Nanobody changes against a STAS domain-containing protein

The target is a STAS domain-containing protein from Nocardiaceae, possibly a single domain of it.

Target sequence: MTVTPHNLDDEGTTRSKAMAESTVAVAATGAIFTSVSAGTDAVLVRVHGDIDMRSAPILRDYICGRVSVGVRLVLDLTNVGFFGIAGLTVFTALDETVESAGTTWCLVEGHAVHRLLEATSVVPSVRRFTTVDSAL

Starting nanobody (VHH) sequence: QVQLVESGGGLVQPGGRLRLSCAASGFWFSILFLQWYRQSPGTERELVAAILRAADIADYGDSVKGRFTISRDNAKTTVYLEMNSLKPEDTATYYCSAGIRRREYWGRGTQVTVSS

Predicted starting complex, target first:
């Protein structure tokens, strides 16, 4: 976000909070998804909790709904405590969605994601980072 | 290109069993994982089983755990869902899905109806 306050006139309305489009969704297994704008060209989606058979399809739909033309997506999974094979659908669906929108995404992995990828020898098609700051 | 064709659905009585098959044509060895979803009218699509193509690592939704088994046969390029102890709430259209590289492929579905 490049503009902040504003305070200008109308009660902040709004706008000031618009700097970040923060949306929280709670999956049935307790996972929490949020998204915020990062500057004018990226959206950061964060997940807290577990990505398993119940939450993965919900996350897949949520995150693909955050893809927009001209905006790259950073998926932060550093706060994920468990990442099972059901989570792989998030990666393949995002790949397809960003290709259709003409944009890109990248992964900030945490320990659970790292473990699953090592155990399965799956290699995501996108760049992987260990911190959000290095992905932005 | 991968095409997925489900079969094996039908009408069965409660307590019965069915075996669904999903034959894949195309790039089988590029598939990373296969899944079975189900959906009844007016409800959200539910992921019921998932398995890796290259290894026997599988997982199941809580509602089917212990009753359903997913498996695949690499020589026949087919994934299966063995469904036992079927209940009326298992009535749904069942869809096979495969994740490959940068795409997911879906079958057209096969209907399972559990009714007396």
């Amino acid at each position: 976000m490049t503009v902040t306050p504003h305070n200008l006139d109308d009660e902040g309305t709004t706008r000031s909070k618009a700097m970040a489009e923060s949306t929280v969704a709670v999956a049935a297994t307790g996972a929490i998804f949020t998204s915020v704008s990062a500057g004018t060209d990226a959206v950061l989606v964060r997940v807290h909790g577990d990505i398993d058979m119940r939450s993965a399809p919900i996350l897949r739909d949520y995150i693909c709904g955050r893809v927009s033309v001209g905006v790259r997506l950073v998926l932060d999974l550093t706060n994920v405590g468990f990442f099972g094979i059901a989570g792989l659908t998030v990666f393949t669906a995002l790949d397809e969605t960003v290709e259709s929108a003409g944009t890109t995404w990248c992964l900030v992995e945490g320990h659970a994601v790292h473990r699953l990828l090592e155990a399965t020898s799956v290699v995501p098609s996108v760049r992987r980072f260990t911190t959000v700051d290095s992905a932005l | 290109q991968v095409q997925l064709v489900e079969s094996g659905g039908g009408l069965v009585q409660p307590g019965g069993r069915l075996r669904l098959s999903c034959a894949a044509s195309g790039f089988w060895f590029s598939i990373l994982f296969l899944q079975w979803y189900r959906q009844s009218p007016g409800t959200e699509r539910e992921l019921v089983a998932a398995i890796l193509r290259a290894a026997d690592i599988a997982d199941y939704g809580d509602s089917v755990k212990g009753r359903f088994t997913i498996s695949r046969d690499n020589a026949k390029t087919t994934v299966y869902l063995e469904m036992n102890s079927l209940k009326p709430e298992d009535t749904a259209t069942y869809y096979c899905s495969a994740g490959i590289r940068r795409r997911e492929y879906w079958g057209r579905g096969t209907q399972v109806t559990v009714s007396s």

Every structure here, and every gain, loss or lack of effect, is a computed estimate rather than a measurement.

Step 1 is L52Y, in CDR2, where the binder's Leu52 rests against target Ile85 and Thr120. The change is strongly disfavored by the calculation, and leucine stays. The variant cannot be placed reliably on the target, so there are no new contacts to read. A plausible reason is that the tyrosine ring is too bulky for the space beside these helical residues.

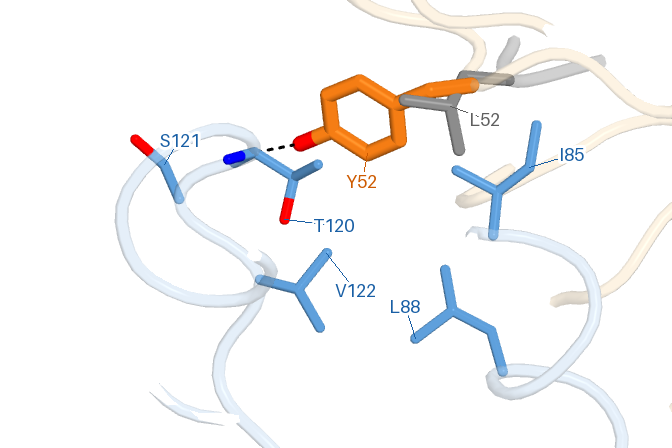
L52Y, with the old side chain in gray, the new one in orange, and target Ile85, Leu88, Thr120, Ser121 and Val122 in blue. Dashes in these pictures mark polar contacts in a single prediction; the text follows the consensus of the predictions, so the two can differ.

Step 2 is D59V, also in CDR2. The binder's Asp59 lies against Met53, in a loop of the target. Computed binding goes down sharply, and the change is dropped. No trustworthy pose emerges for this variant either. Valine might seem a natural partner for methionine, but aspartate may be supplying a polarity or shape that this part of the binder needs.

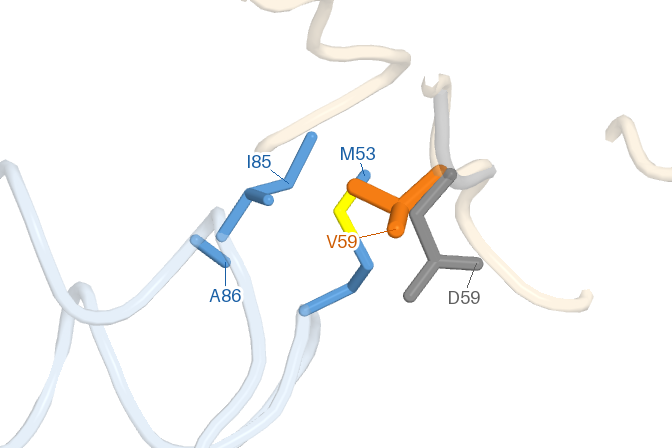
D59V, with the variant laid onto the earlier design's pose, beside target Met53, Ile85 and Ala86.

Step 3, Q35S, shortens a CDR1 residue that only grazes target Ala86 and Thr89. The variant ranks lower, so Gln35 remains. Ser35 still brushes Thr89, but contacts shift elsewhere. Binder Ala50, Ile57 and Arg102 lose their packing on target Met53, Ile85 and Asp95, respectively. Binder Leu47 gains contact with target Ala86, while binder Glu44 comes close to the like-charged target Asp61. The glutamine may help set how the binder sits, despite touching so little itself.

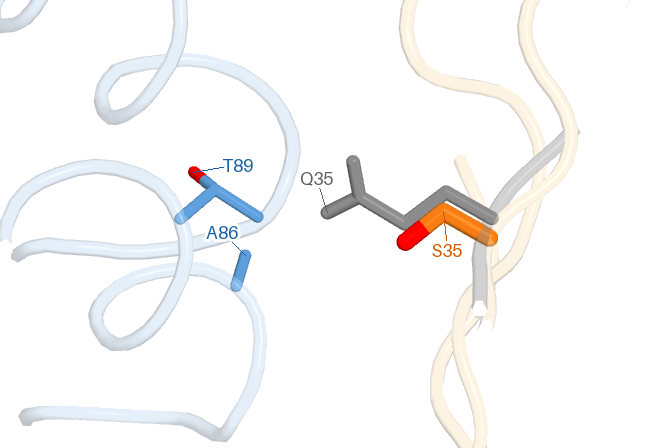
Q35S, shown with target Ala86 and Thr89.

Step 4 is L52I, exchanging the CDR2 leucine on target Ile85 and Thr120 for its isomer. The result is a better predicted binder and becomes the best design so far. Ile52 touches the same residues, so the contacts do not explain the gain. An aliphatic side chain of this size appears to suit the patch better than tyrosine, while any advantage from the different branching may depend on its surroundings.

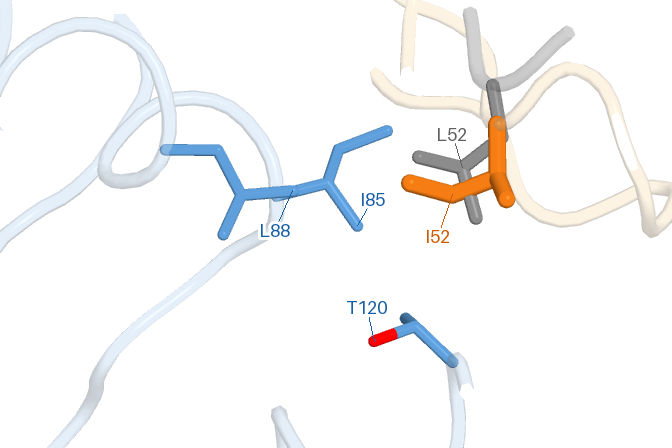
L52I, shown with target Ile85, Leu88 and Thr120.

Step 5 is E104L, in CDR3. The binder's Glu104 forms a salt bridge with target Arg60, hydrogen bonds to Thr89 and Thr92, and a backbone hydrogen bond to Glu96. The modelled interface improves greatly, and the change is carried forward with L52I. Leu104 gives up those polar contacts and settles against Thr92 and Ala93 on the target helix. The likely benefit is removal of the negative charge: a carboxylate is costly to strip of water, and this one sits near target Glu96, so its bonds may not have repaid that cost. The nonpolar packing may contribute too.

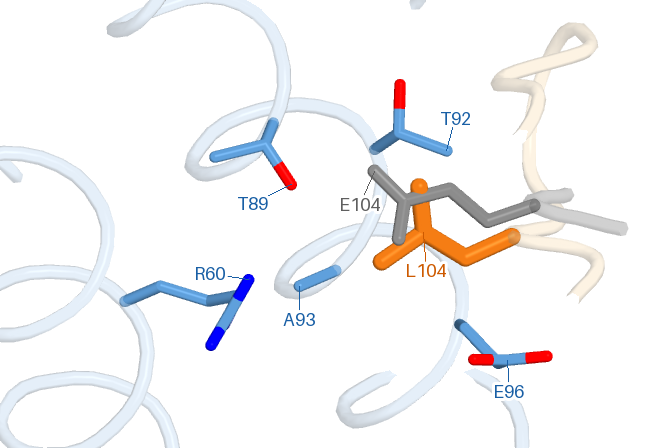
E104L, shown with target Arg60, Thr89, Thr92, Ala93 and Glu96.

Step 6, I100G, removes a CDR3 side chain that makes only faint contact with target Thr92. Computed binding goes up, and the best design so far is now L52I/I100G/E104L. Gly100 makes a backbone hydrogen bond to Thr92, while binder Arg102 stops packing against target Asp95. Glycine's small size and flexibility probably let the loop bring its main chain up to the helix.

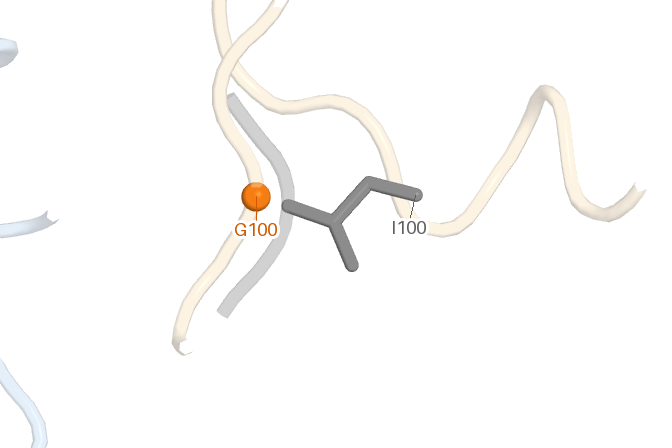
I100G, with no target residue near enough to be drawn.

Step 7 is G99S, at the neighboring CDR3 position, where glycine just reaches target Thr92. The calculation disfavors it, and Gly99 is retained. Ser99 presses on Thr92, but binder Phe33 loses its own contact with that residue. Even a small side chain here seems to compete with the phenylalanine for the same surface.

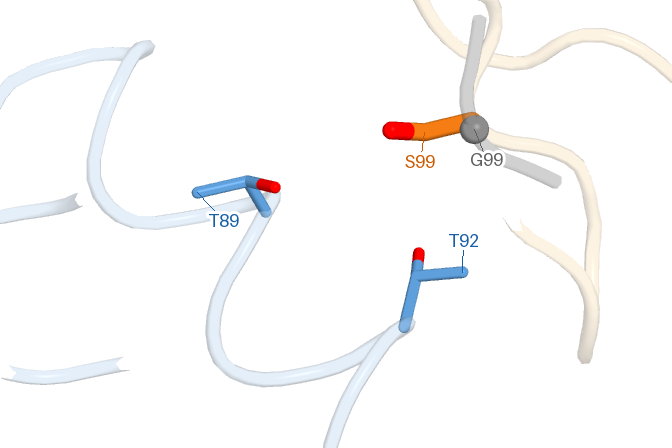
G99S, shown with target Thr89 and Thr92.

Step 8 is F33M, in CDR1. The binder's Phe33 lies across target Leu88, Thr89 and Thr92. The variant is a poorer predicted binder and is set aside. Met33 keeps Leu88 and Thr89 and picks up Ile85, but lets go of Thr92. A broad, rigid ring probably covers this face of the helix better than a flexible chain, even though both are hydrophobic.

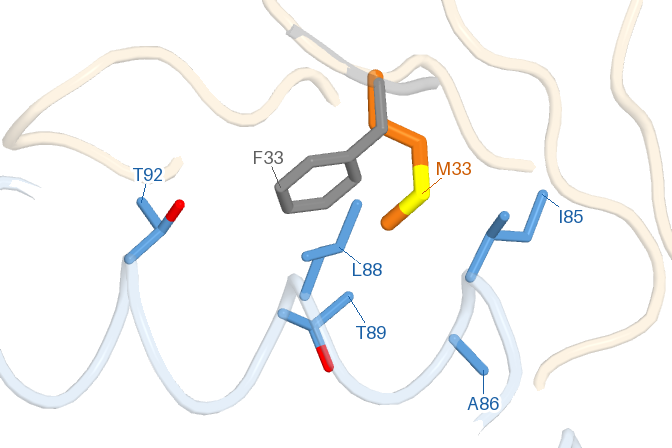
F33M, shown with target Ile85, Ala86, Leu88, Thr89 and Thr92.

Step 9, R102L, replaces a CDR3 arginine that forms a salt bridge with target Glu99 in the best design so far. Computed binding is about the same, and the change is not kept. Leu102 leans on target Asp95 instead. Either the new packing offsets the lost charge pair, or neither contributes much.

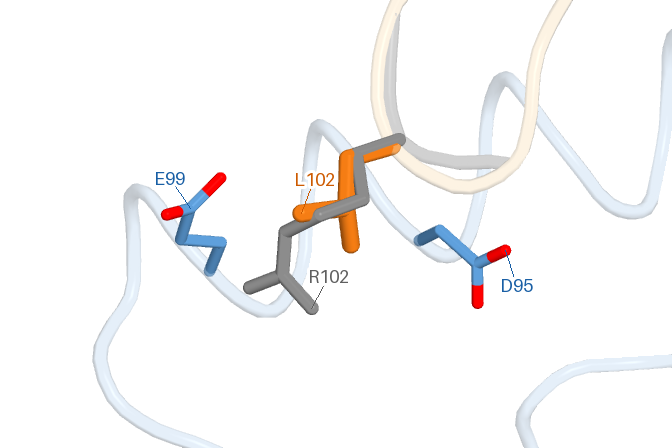
R102L, shown with target Asp95 and Glu99.

Step 10 is R101Y. The binder's Arg101, in CDR3, donates a hydrogen bond to the backbone of Val123 in a target loop. The variant ranks about level, so arginine stays. Tyr101 keeps a hydrogen bond to that backbone and adds packing against target Pro124 and Ser125. The extra contact brings no clear gain, which suggests that this loop is peripheral to the interface.

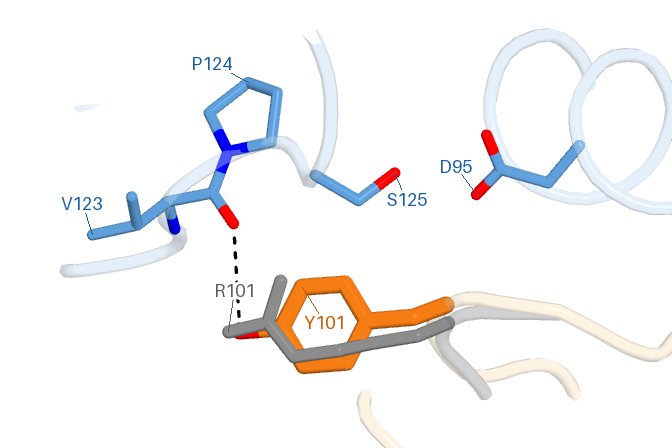
R101Y, shown with target Asp95, Val123, Pro124 and Ser125.

Step 11, I52L, restores the original CDR2 residue where Ile52 touches target Ile85 and Thr120. The calculation shows no real preference, and Ile52 is retained. Leu52 has the same partners, although binder Ile57 loses its contact with Thr120. The advantage of isoleucine in step 4 does not reappear now that CDR3 has changed, so the choice between the isomers may depend on context.

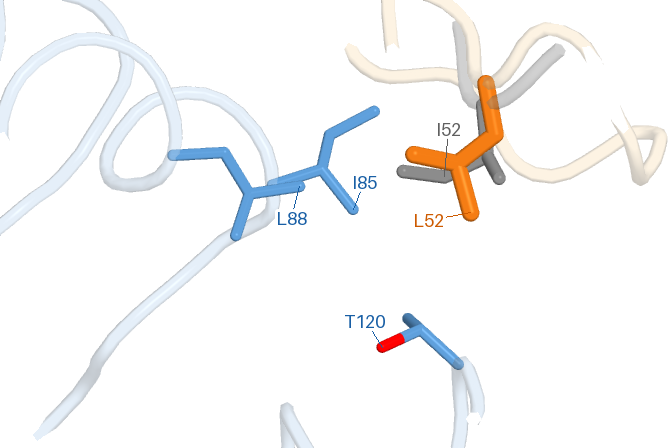
I52L, shown with target Ile85, Leu88 and Thr120.

Step 12 is R103T, in CDR3. The binder's Arg103 lies along target Glu96 and forms a salt bridge with it. The modelled interface is neither clearly better nor worse, and the change is not adopted. Thr103 only skims target Thr92 and Glu96. The salt bridge appears dispensable, as is common for charge pairs exposed to water.

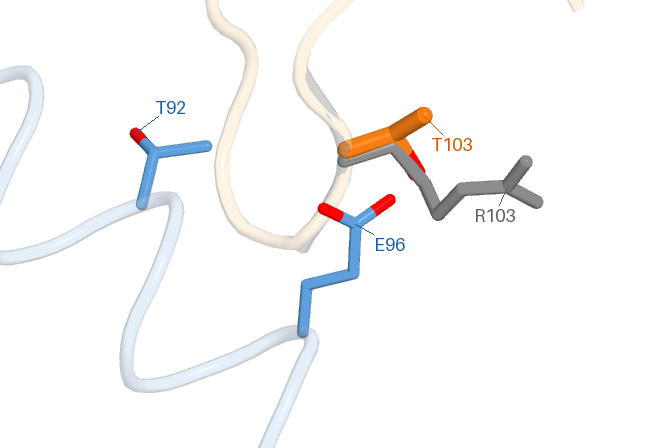
R103T, shown with target Thr92 and Glu96.

Step 13, R101H, returns to the binder arginine that bonds to the backbone of target Val123. Computed binding hardly moves, and Arg101 stays. His101 lacks that hydrogen bond and rests against target Ser125, so the bond does not seem essential.

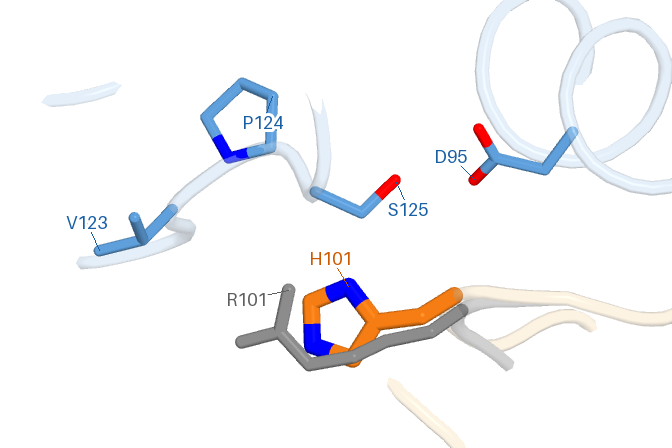
R101H, shown with target Asp95, Val123, Pro124 and Ser125.

Step 14 is L104Q, at the CDR3 leucine that sits on target Thr92 and Ala93. The two designs rank about equally, and leucine is kept. Gln104 makes a hydrogen bond to target Thr89 in place of that packing. Glutamine has nearly the shape of the original glutamate without its charge, and it does about as well as leucine. This supports the inference that the large gain in step 5 comes mainly from losing the charge.

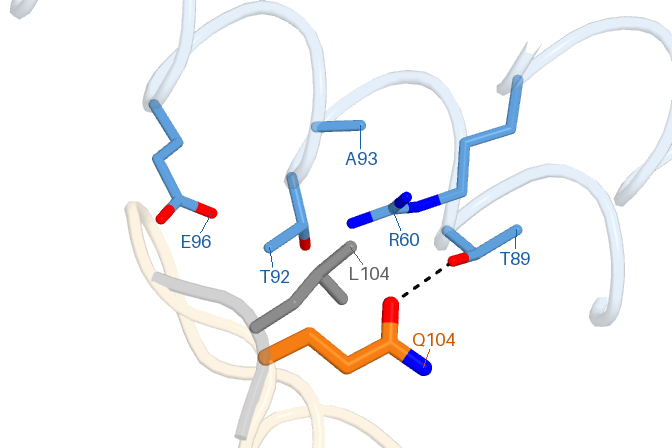
L104Q, shown with target Arg60, Thr89, Thr92, Ala93 and Glu96.

Step 15 is R101S, putting a short polar side chain where binder Arg101 reaches the backbone of target Val123. The variant is a comparable predicted binder and is not carried forward. Ser101 has only glancing contact with target Asp95 and Ser125. With arginine, tyrosine, histidine and serine all faring alike, this side chain probably contributes little.

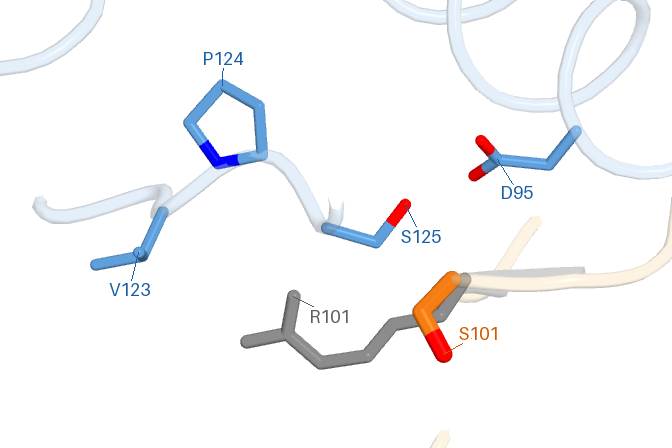
R101S, shown with target Asp95, Val123, Pro124 and Ser125.

Step 16, A58T, enlarges a CDR2 residue at the fringe of target Ile85. The ranking is essentially unchanged, and Ala58 remains. Thr58 touches Ile85 just as lightly, so the added atoms probably point away from the target.

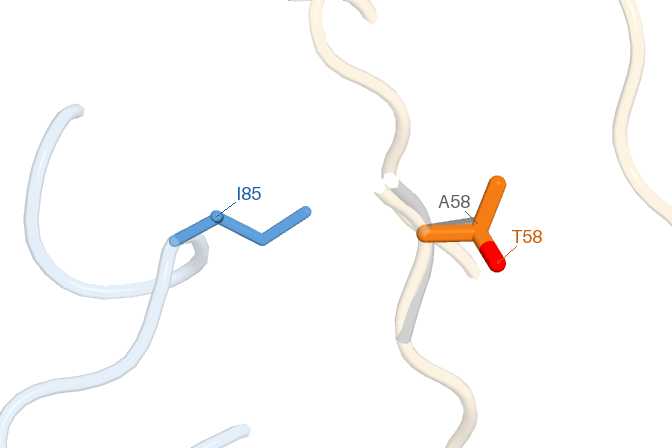
A58T, shown with target Ile85.

Step 17 is R103K, at the binder arginine that packs against and pairs with target Glu96. Computed binding holds roughly steady, and arginine stays. Lys103 preserves the salt bridge, and binder Leu104 gains a backbone hydrogen bond to Glu96. Since threonine does as well without a charge, the position seems simply to be tolerant.

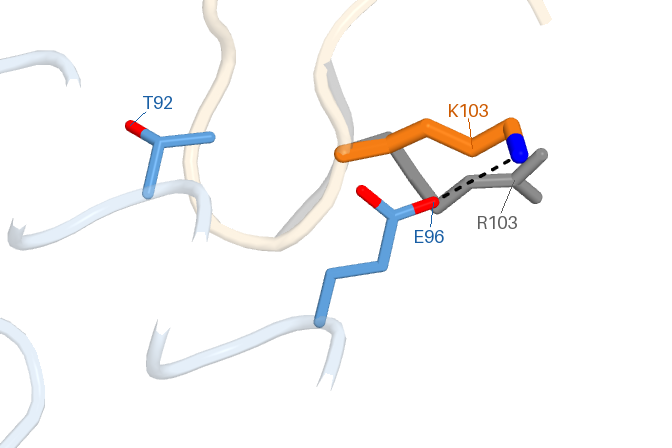
R103K, shown with target Thr92 and Glu96.

Step 18 is R102S, replacing the binder arginine paired with target Glu99. The calculation neither favors nor disfavors the change, and it is not kept. Ser102 comes only lightly into contact with target Thr92, Asp95, Glu96 and Glu99. Unlike leucine, it offers no real packing in exchange for the salt bridge, which suggests that the bridge is worth little.

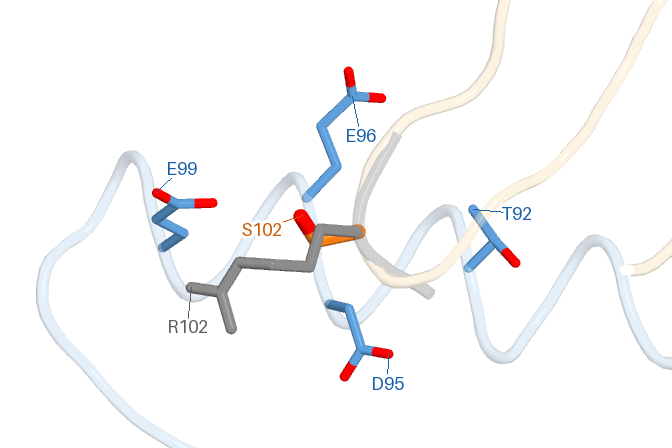
R102S, shown with target Thr92, Asp95, Glu96 and Glu99.

The best design overall is L52I/I100G/E104L. It ranks far higher than the starting nanobody, and its interface is predicted with confidence.

Final sequence: QVQLVESGGGLVQPGGRLRLSCAASGFWFSILFLQWYRQSPGTERELVAAIIRAADIADYGDSVKGRFTISRDNAKTTVYLEMNSLKPEDTATYYCSAGGRRRLYWGRGTQVTVSS

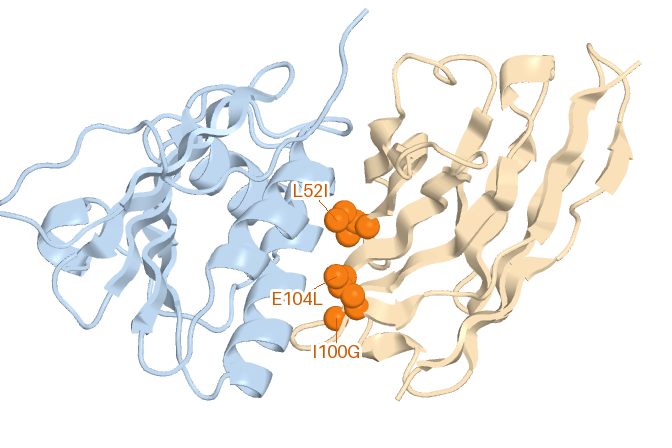
The whole final complex, with the target in pale blue, the binder in pale orange, and the side chains that differ from the start as orange spheres.

The predictions favor a binder that covers the target's helical surface from Ile85 to Ala93, along with Met53, Pro57 and Thr120, using mostly uncharged side chains of well-matched size. At binder position 33, phenylalanine is preferred to methionine over target Leu88, Thr89 and Thr92. Position 52 suits isoleucine or leucine against target Ile85 and Thr120. Position 104, the site of the largest computed gain, calls for a neutral residue such as leucine or glutamine. Glycine is favored at binder positions 99 and 100, apparently leaving room for Phe33 and letting the CDR3 backbone bond to target Thr92.

In the final model, binder Tyr37 meets target Pro57 and Arg60, Leu47 meets Met53 and Pro57, Ala50 meets Met53 and Ile85, and Ile57 meets Thr120, though no step tests these binder residues. Binder positions 101 to 103 accept every replacement tried, as does position 58, and the salt bridges to target Glu96 and Glu99 each appear optional when removed singly.

The predictions argue most strongly against tyrosine at binder position 52, valine in place of Asp59, and glutamate at 104, however well bonded that glutamate looks. They also favor keeping Gln35 over serine, and adding no side chain at Gly99.